The starting design is a 73-residue minibinder with three helices, set against a largely helical face of thiamine monophosphate synthase from an unclassified Phenylobacterium. All structures and binding effects described here are computed predictions rather than measurements.

Target sequence: MRRTAWSLSRRARLQKPPPPLLLFTDPQRIPDPVAAAQRLPAGSGVVYRAFGATDAGAVASDLRQVAWARGLVLLIGADVALAQACDADGVHLPERLAHLAGRLRRRCPGWWVTTAAHSLPAARRALALGADAVVVSAVFPSNSPSAGRPLGPLRLATLARAAGGPVYALGGIHTKNARRLLASGVVGLAAVEGLSPGKA

Starting binder: MKDKKVTKEERKEFKQLLKYTKEYVKHANEDELKEMKAFLKFLLKLAITKGERKLYRKEIKLVEKEQRKLRRQ

In silico complex, binder last:
Amino acid sequence: MRRTAWSLSRRARLQKPPPPLLLFTDPQRIPDPVAAAQRLPAGSGVVYRAFGATDAGAVASDLRQVAWARGLVLLIGADVALAQACDADGVHLPERLAHLAGRLRRRCPGWWVTTAAHSLPAARRALALGADAVVVSAVFPSNSPSAGRPLGPLRLATLARAAGGPVYALGGIHTKNARRLLASGVVGLAAVEGLSPGKA
Amino acid sequence: MKDKKVTKEERKEFKQLLKYTKEYVKHANEDELKEMKAFLKFLLKLAITKGERKLYRKEIKLVEKEQRKLRRQ
């Protein structure tokens, strides 16, 4: 997956290259997000999603230190006050908050703002409203009990071409299927479990 | 320091943003309303124009109205 993410970034030829790989934290799948961040390649990003955890401030502070030490981008999921408090590089917004992206970016111009999107209309709307990039899911089948119908590489490619801005792919991506996304036009890959051993 | 005047294009944008917030609050649960309110209060603290402050205060009032409705159900 890591090689595919870097190849996608190079194909996009971006002048401000975004992270080719985004790790989305999840307390159940990644019980130690700080340790997981330490294993990421330089230039990767971490999207810390605290989900209201009482220790979120301490974890975000530790992630900030790891991100500086390893050359990572740190984004905070939704919690703008936490992002400011931990000196994050920006935020990741759920689709429901996408309409606030441009407002946030305008007043936090150093922040990178990504948003989730689950359809082409949502992705176009988010980018038009000021998101720097959208993270589109789900691309492949996943083990989530609530997983919808995956887009697949062809619909993802259509979406990425029509979205009007940078697109990341998320959902069911692993070593065996990541290469199917090389022609999709996404700028990078996102994963919740991007550190599976021996499956790079 | 400098208050920027609201342009015609910004007024159109504010109307569309308010529409999105109105639709959002119609279907939001209590946790989502709390999240939106915190976000809007953060933006209000950063606002530099009277138009922005007016928009965010109006949106916060919409969220608070919906919060009161949910608490009475």

The binder's second helix lays F39, F42 and L43 across a hydrophobic patch that includes target V80, L100 and L104. Its first helix brings Y20 against target H99, R125 and L129. Around these contacts, binder E13, E35 and E52 form salt bridges with target R106, R96 and R107, respectively. Each candidate is made from the template, the best design so far, and compared with it.

## Candidate 1: Y20→A

Suppose Y20→A is introduced in the binder's first helix. What happens to binding?

Result: Predicted binding stays put. Alanine still touches target H99 but cannot reach R125 or L129, while binder E35 gains a contact with target A78. The tyrosine ring therefore seems dispensable despite its reach. The starting design remains the template.

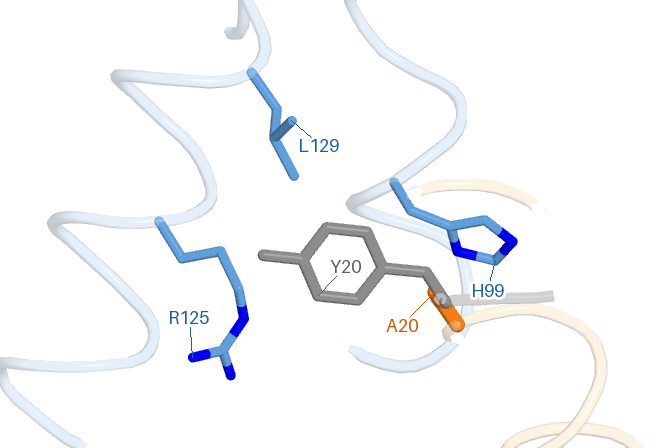
Y20→A beside target H99, R125 and L129, with the old side chain gray, the new one orange and target residues blue. Here and below, any dashes link polar atoms that lie close in one sampled model; the text follows the consensus of the predictions, so the two can differ.

## Candidate 2: L43→A

Is L43→A expected to enhance or reduce affinity?

Result: It is expected to reduce affinity greatly. Leucine in the second helix rests against target R103 and L104, whereas the alanine candidate cannot be placed reliably on the target. Shortening the side chain probably leaves a gap in the hydrophobic interface.

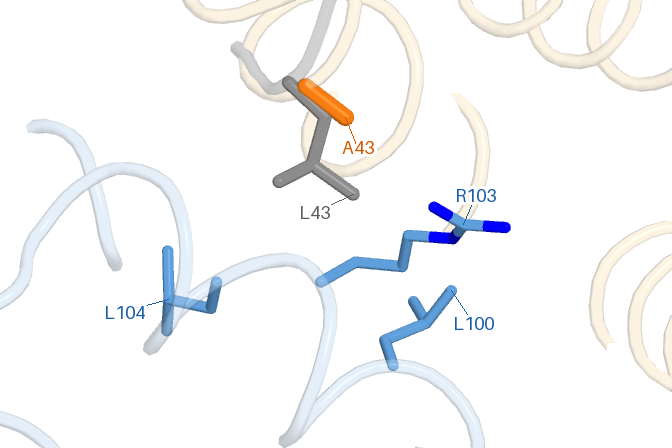
L43→A overlaid on the template's pose, with target L100, R103 and L104.

## Candidate 3: E52→D

Might the E52→D variant bind the target more poorly?

Result: Yes, much poorer binding is expected. Glutamate in the third helix forms a salt bridge with target R107, and with aspartate no dependable binding arrangement emerges. Aspartate keeps the charge but is one methylene shorter, which suggests that reach matters here.

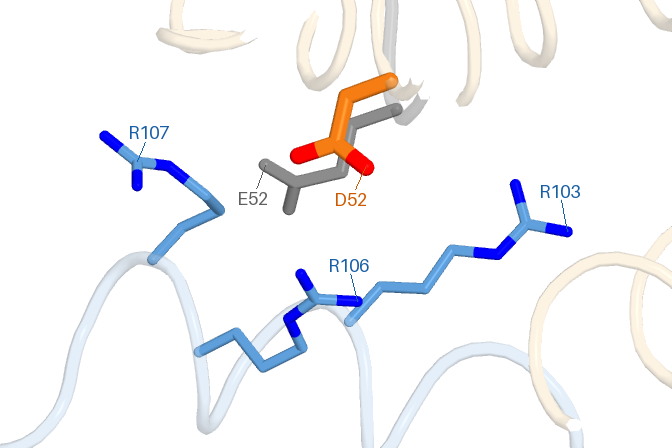
E52→D with target R103, R106 and R107.

## Candidate 4: E32→Q

Would the binder bind better or worse after E32→Q?

Result: Better, according to the prediction. This second-helix residue lies against target R96 both before and after the substitution. Glutamine keeps roughly the same shape without the negative charge, but the contacts do not explain why that helps beside an arginine. This candidate becomes the template.

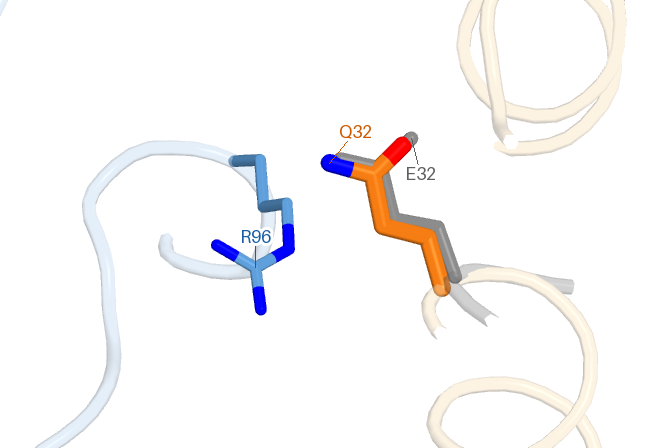
E32→Q beside target R96.

## Candidate 5: L43→W

Does L43→W damage the interface between binder and target?

Result: Yes, predicted binding suffers badly. Leucine fits against target R103 and L104, but with tryptophan the binder's placement becomes uncertain. The rigid double ring is probably too large for the space that leucine fills.

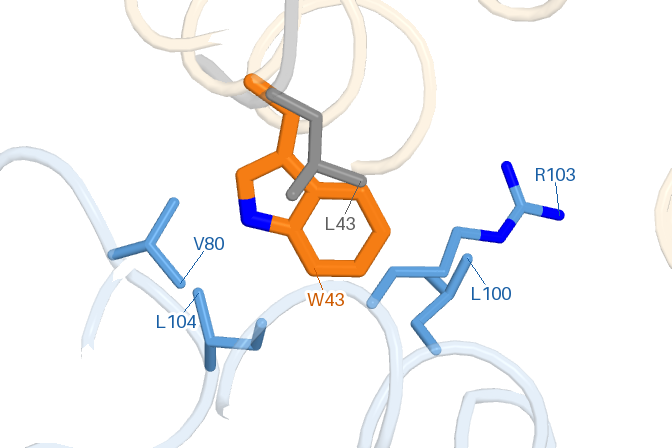
L43→W overlaid on the template's pose, with target V80, L100, R103 and L104.

## Candidate 6: E52→D

Good or bad for binding: E52→D, now in a template carrying Q32?

Result: Very bad, as modelled. The glutamate again pairs with target R107 in the template, and the aspartate candidate again lacks a convincing pose. The substitution at position 32 does not appear to relax the need for the longer acid.

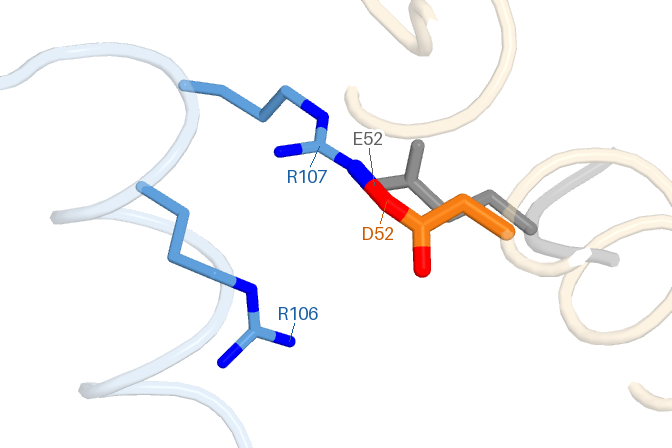
E52→D with target R106 and R107.

## Candidate 7: F39→V

If F39→V is introduced in the second helix, what happens to binding?

Result: Predicted binding increases. Phenylalanine touches target V80, L93, L97, L100 and L104, and valine keeps V80, L100 and L104. Meanwhile, binder T21 gains a hydrogen bond to target H99, and binder M36 picks up target L97. A smaller hydrophobic side chain may let its neighbours settle more closely onto the target. V39 joins Q32 in the template.

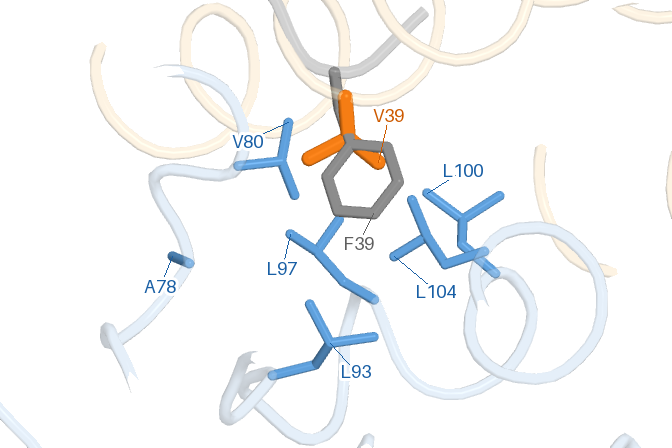
F39→V among target A78, V80, L93, L97, L100 and L104.

## Candidate 8: L43→W

With V39 in place, is L43→W expected to enhance or reduce affinity?

Result: A large reduction is expected. The binder adopts a different pose, in which tryptophan meets target P153, L154 and A157 instead of leucine's partners, R103 and L104. Shrinking position 39, one helical turn away, apparently does not make room for it at the original site.

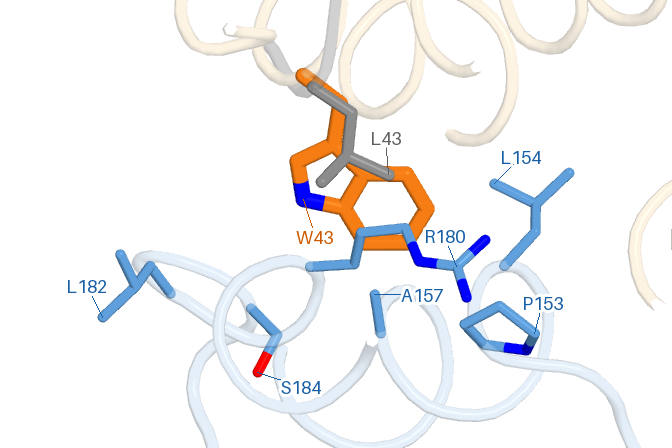
L43→W with target P153, L154, A157, R180, L182 and S184, the template overlaid on the candidate's pose.

## Candidate 9: F14→Y

Might F14→Y be expected to weaken binding?

Result: No, predicted binding is similar. Neither phenylalanine nor tyrosine makes a lasting target contact from this first-helix position, so the added hydroxyl seems to have nothing to contribute. The template keeps F14.

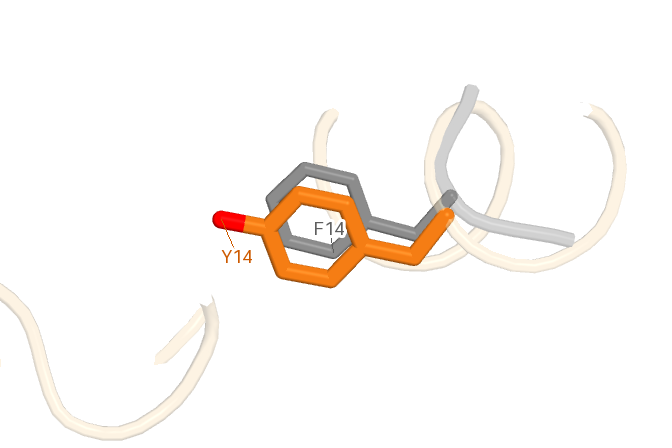
F14→Y, with no target residue near enough to be drawn.

## Candidate 10: Y20→G

Would binding be better or worse after Y20→G?

Result: Worse, the prediction suggests. Glycine gives up tyrosine's contacts with target H99, R125 and L129. Alanine, tolerated in the starting design, keeps the H99 contact and favors a helix. The penalty may therefore come from losing that remaining contact, from glycine loosening the first helix, or from both.

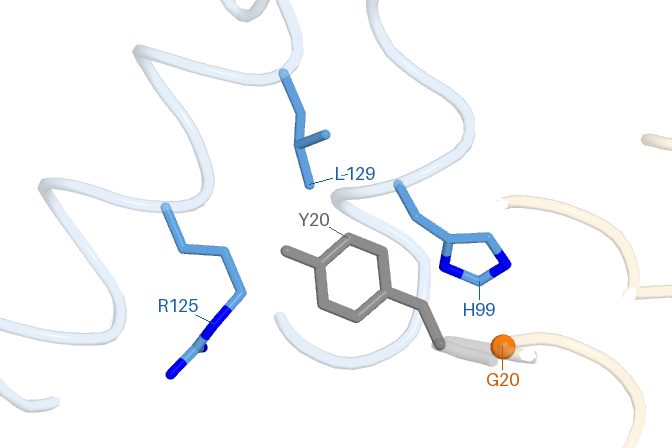
Y20→G beside target H99, R125 and L129.

## Candidate 11: L17→A

Does L17→A harm the interface?

Result: No, binding is predicted to hold. Leucine in the first helix leans on target R103, while alanine only grazes H99 and R103. Binder L43 also touches R103 yet does not tolerate alanine, so a shared partner does not imply equal importance. With no gain, the template keeps L17.

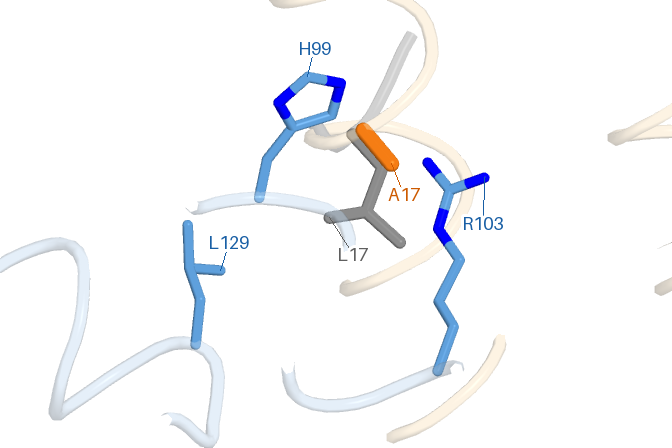
L17→A with target H99, R103 and L129.

## Candidate 12: E52→M

Is E52→M good or bad for binding?

Result: Bad, as computed. The salt bridge to target R107 gives way to a glancing contact. Methionine offers length without charge, and aspartate offers charge with less length. Since both fall short of glutamate, the position appears to need the two properties together.

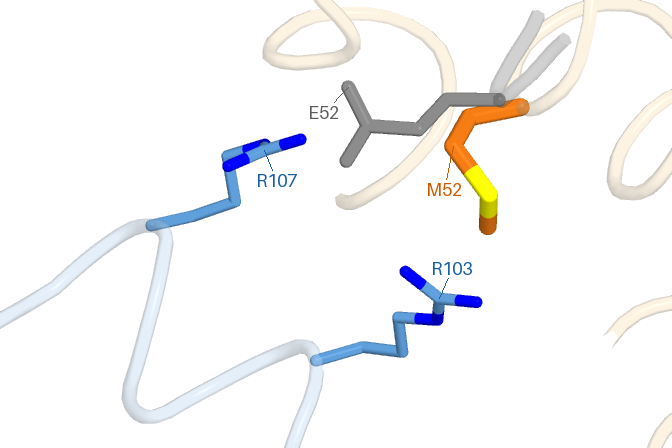
E52→M beside target R103 and R107.

## Candidate 13: L43→Q

What happens to binding when L43→Q is introduced?

Result: Predicted binding decreases sharply. The binder shifts, taking position 43 away from target R103 and L104. Glutamine instead forms hydrogen bonds to the backbone of target R179, L182 and A183 and rests against R180 and A183, while binder I48 loses target R107. A polar amide is probably costly to bury where leucine sits, and the new hydrogen bonds do not appear to compensate.

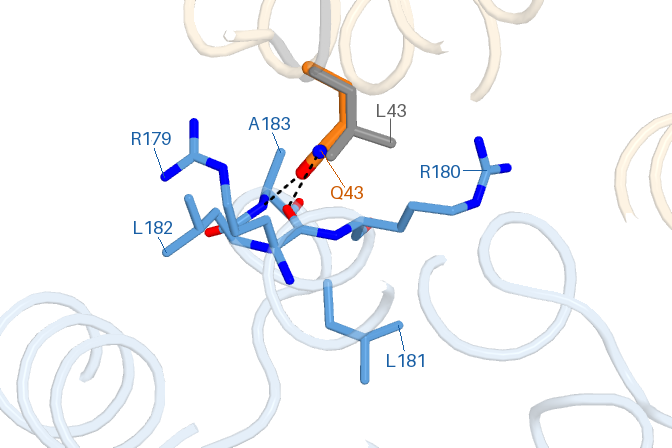
L43→Q with target R179, R180, L181, L182 and A183, the template overlaid on the candidate's pose.

## Candidate 14: E66→Q

Should E66→Q be affinity-enhancing or affinity-reducing?

Result: It is expected to be enhancing. Neither residue holds a target contact from this third-helix position, so the effect seems indirect. Binder E13 switches its salt bridge from target R106 to R103, binder L17 gains target H99, and binder L43 gains target L100. In exchange, binder E35 loses target L97 and binder V39 loses target L100. The contacts do not show how removing this charge causes the rearrangement. Q66 joins Q32 and V39 in the template.

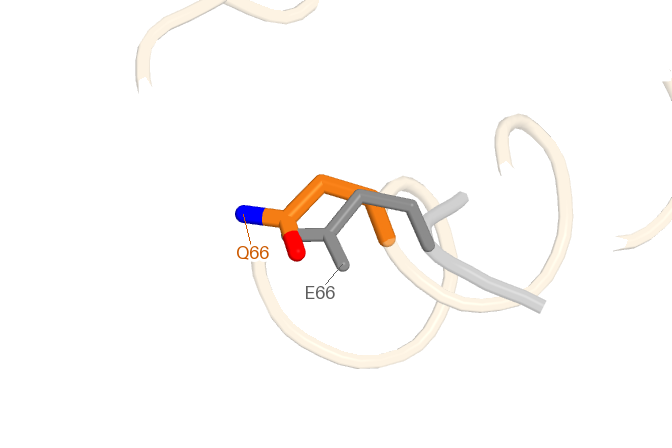
E66→Q, with no target residue close enough to be shown.

## Candidate 15: L43→W

Might L43→W give poorer binding in the template that now carries Q66?

Result: Yes, far poorer binding is expected. Leucine now nestles among target L100, R103 and L104, and the tryptophan candidate has no well-defined place on the target. The same outcome across different templates supports the idea of a size limit at this position.

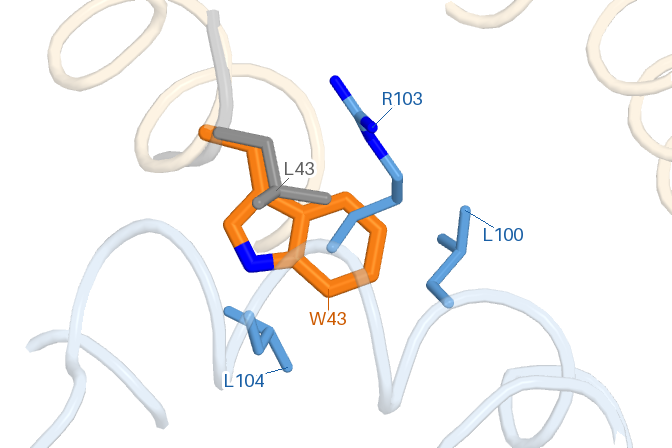
L43→W overlaid on the template's pose, with target L100, R103 and L104.

## Candidate 16: Q16→W

Would the binder do better or worse with Q16→W?

Result: Much worse, by prediction. Glutamine in the first helix has no persistent contact with the target, yet tryptophan leaves the binder without a reliable pose. Lost contacts cannot explain this. The bulky ring might crowd the interface edge or disturb the binder's own helices.

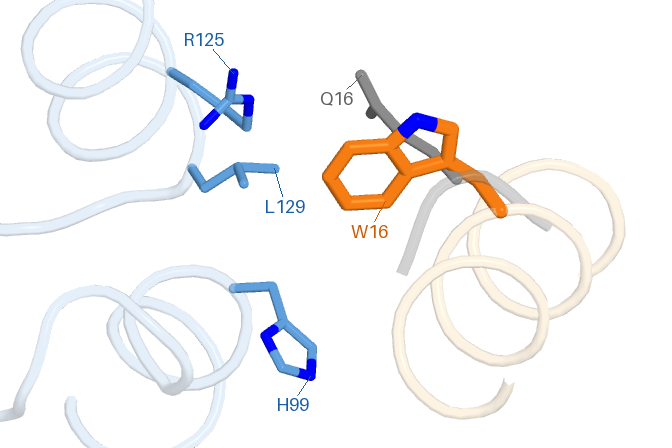
Q16→W with target H99, R125 and L129.

## Candidate 17: D3→N

Is the interface damaged by D3→N?

Result: No, modelled binding holds. This loop position near the binder's N-terminus makes no sustained target contact as either acid or amide. Binder E13 regains its salt bridge with target R106, without a clear benefit, and the template keeps D3.

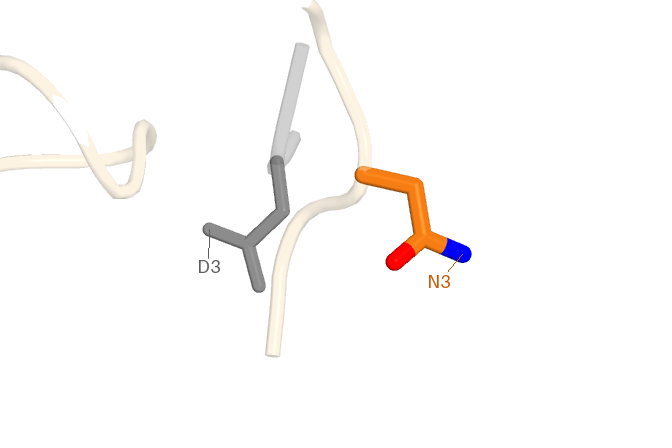
D3→N, with no target residue within drawing range.

## The final design and what the target favors

The best design carries E32→Q + F39→V + E66→Q and is predicted to bind far better than the starting design, with a confidently modelled interface.

Final binder: MKDKKVTKEERKEFKQLLKYTKEYVKHANEDQLKEMKAVLKFLLKLAITKGERKLYRKEIKLVEKQQRKLRRQ

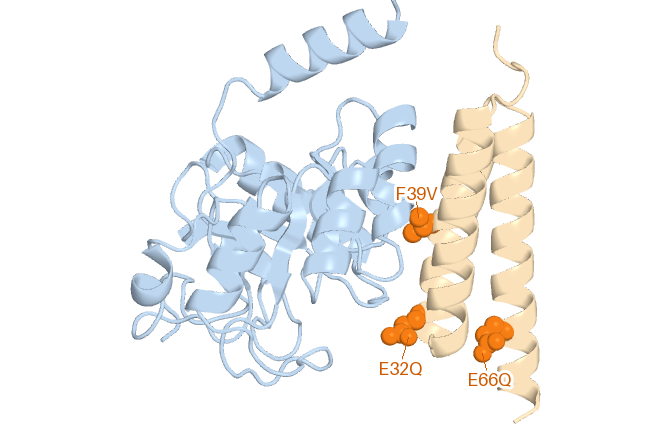
The whole final complex, with the target pale blue, the binder pale orange and the side chains that differ from the start shown as orange spheres.

The predictions favor a helix with well-sized hydrophobic side chains over target V80, L97, L100 and L104. Binder position 43 is the clearest anchor, with leucine far ahead of the smaller, larger and polar alternatives tried. At position 39, compact valine is preferred to phenylalanine. Binder F42 spreads across target V80, A81, Q84, L104, C108 and W111, although no substitution tests its importance.

Among the surrounding arginines, the predictions favor a long acidic side chain at binder position 52, where glutamate bridges target R103 and R107 in the final design. Negative charge is not preferred everywhere, since glutamine does better at positions 32 and 66. The first helix is more forgiving at positions 17 and 20, each of which accepts alanine on its own.

The substitutions to avoid, on these predictions, are alanine, tryptophan or glutamine at binder position 43, a shorter or uncharged side chain at 52, glycine at 20 and tryptophan at 16.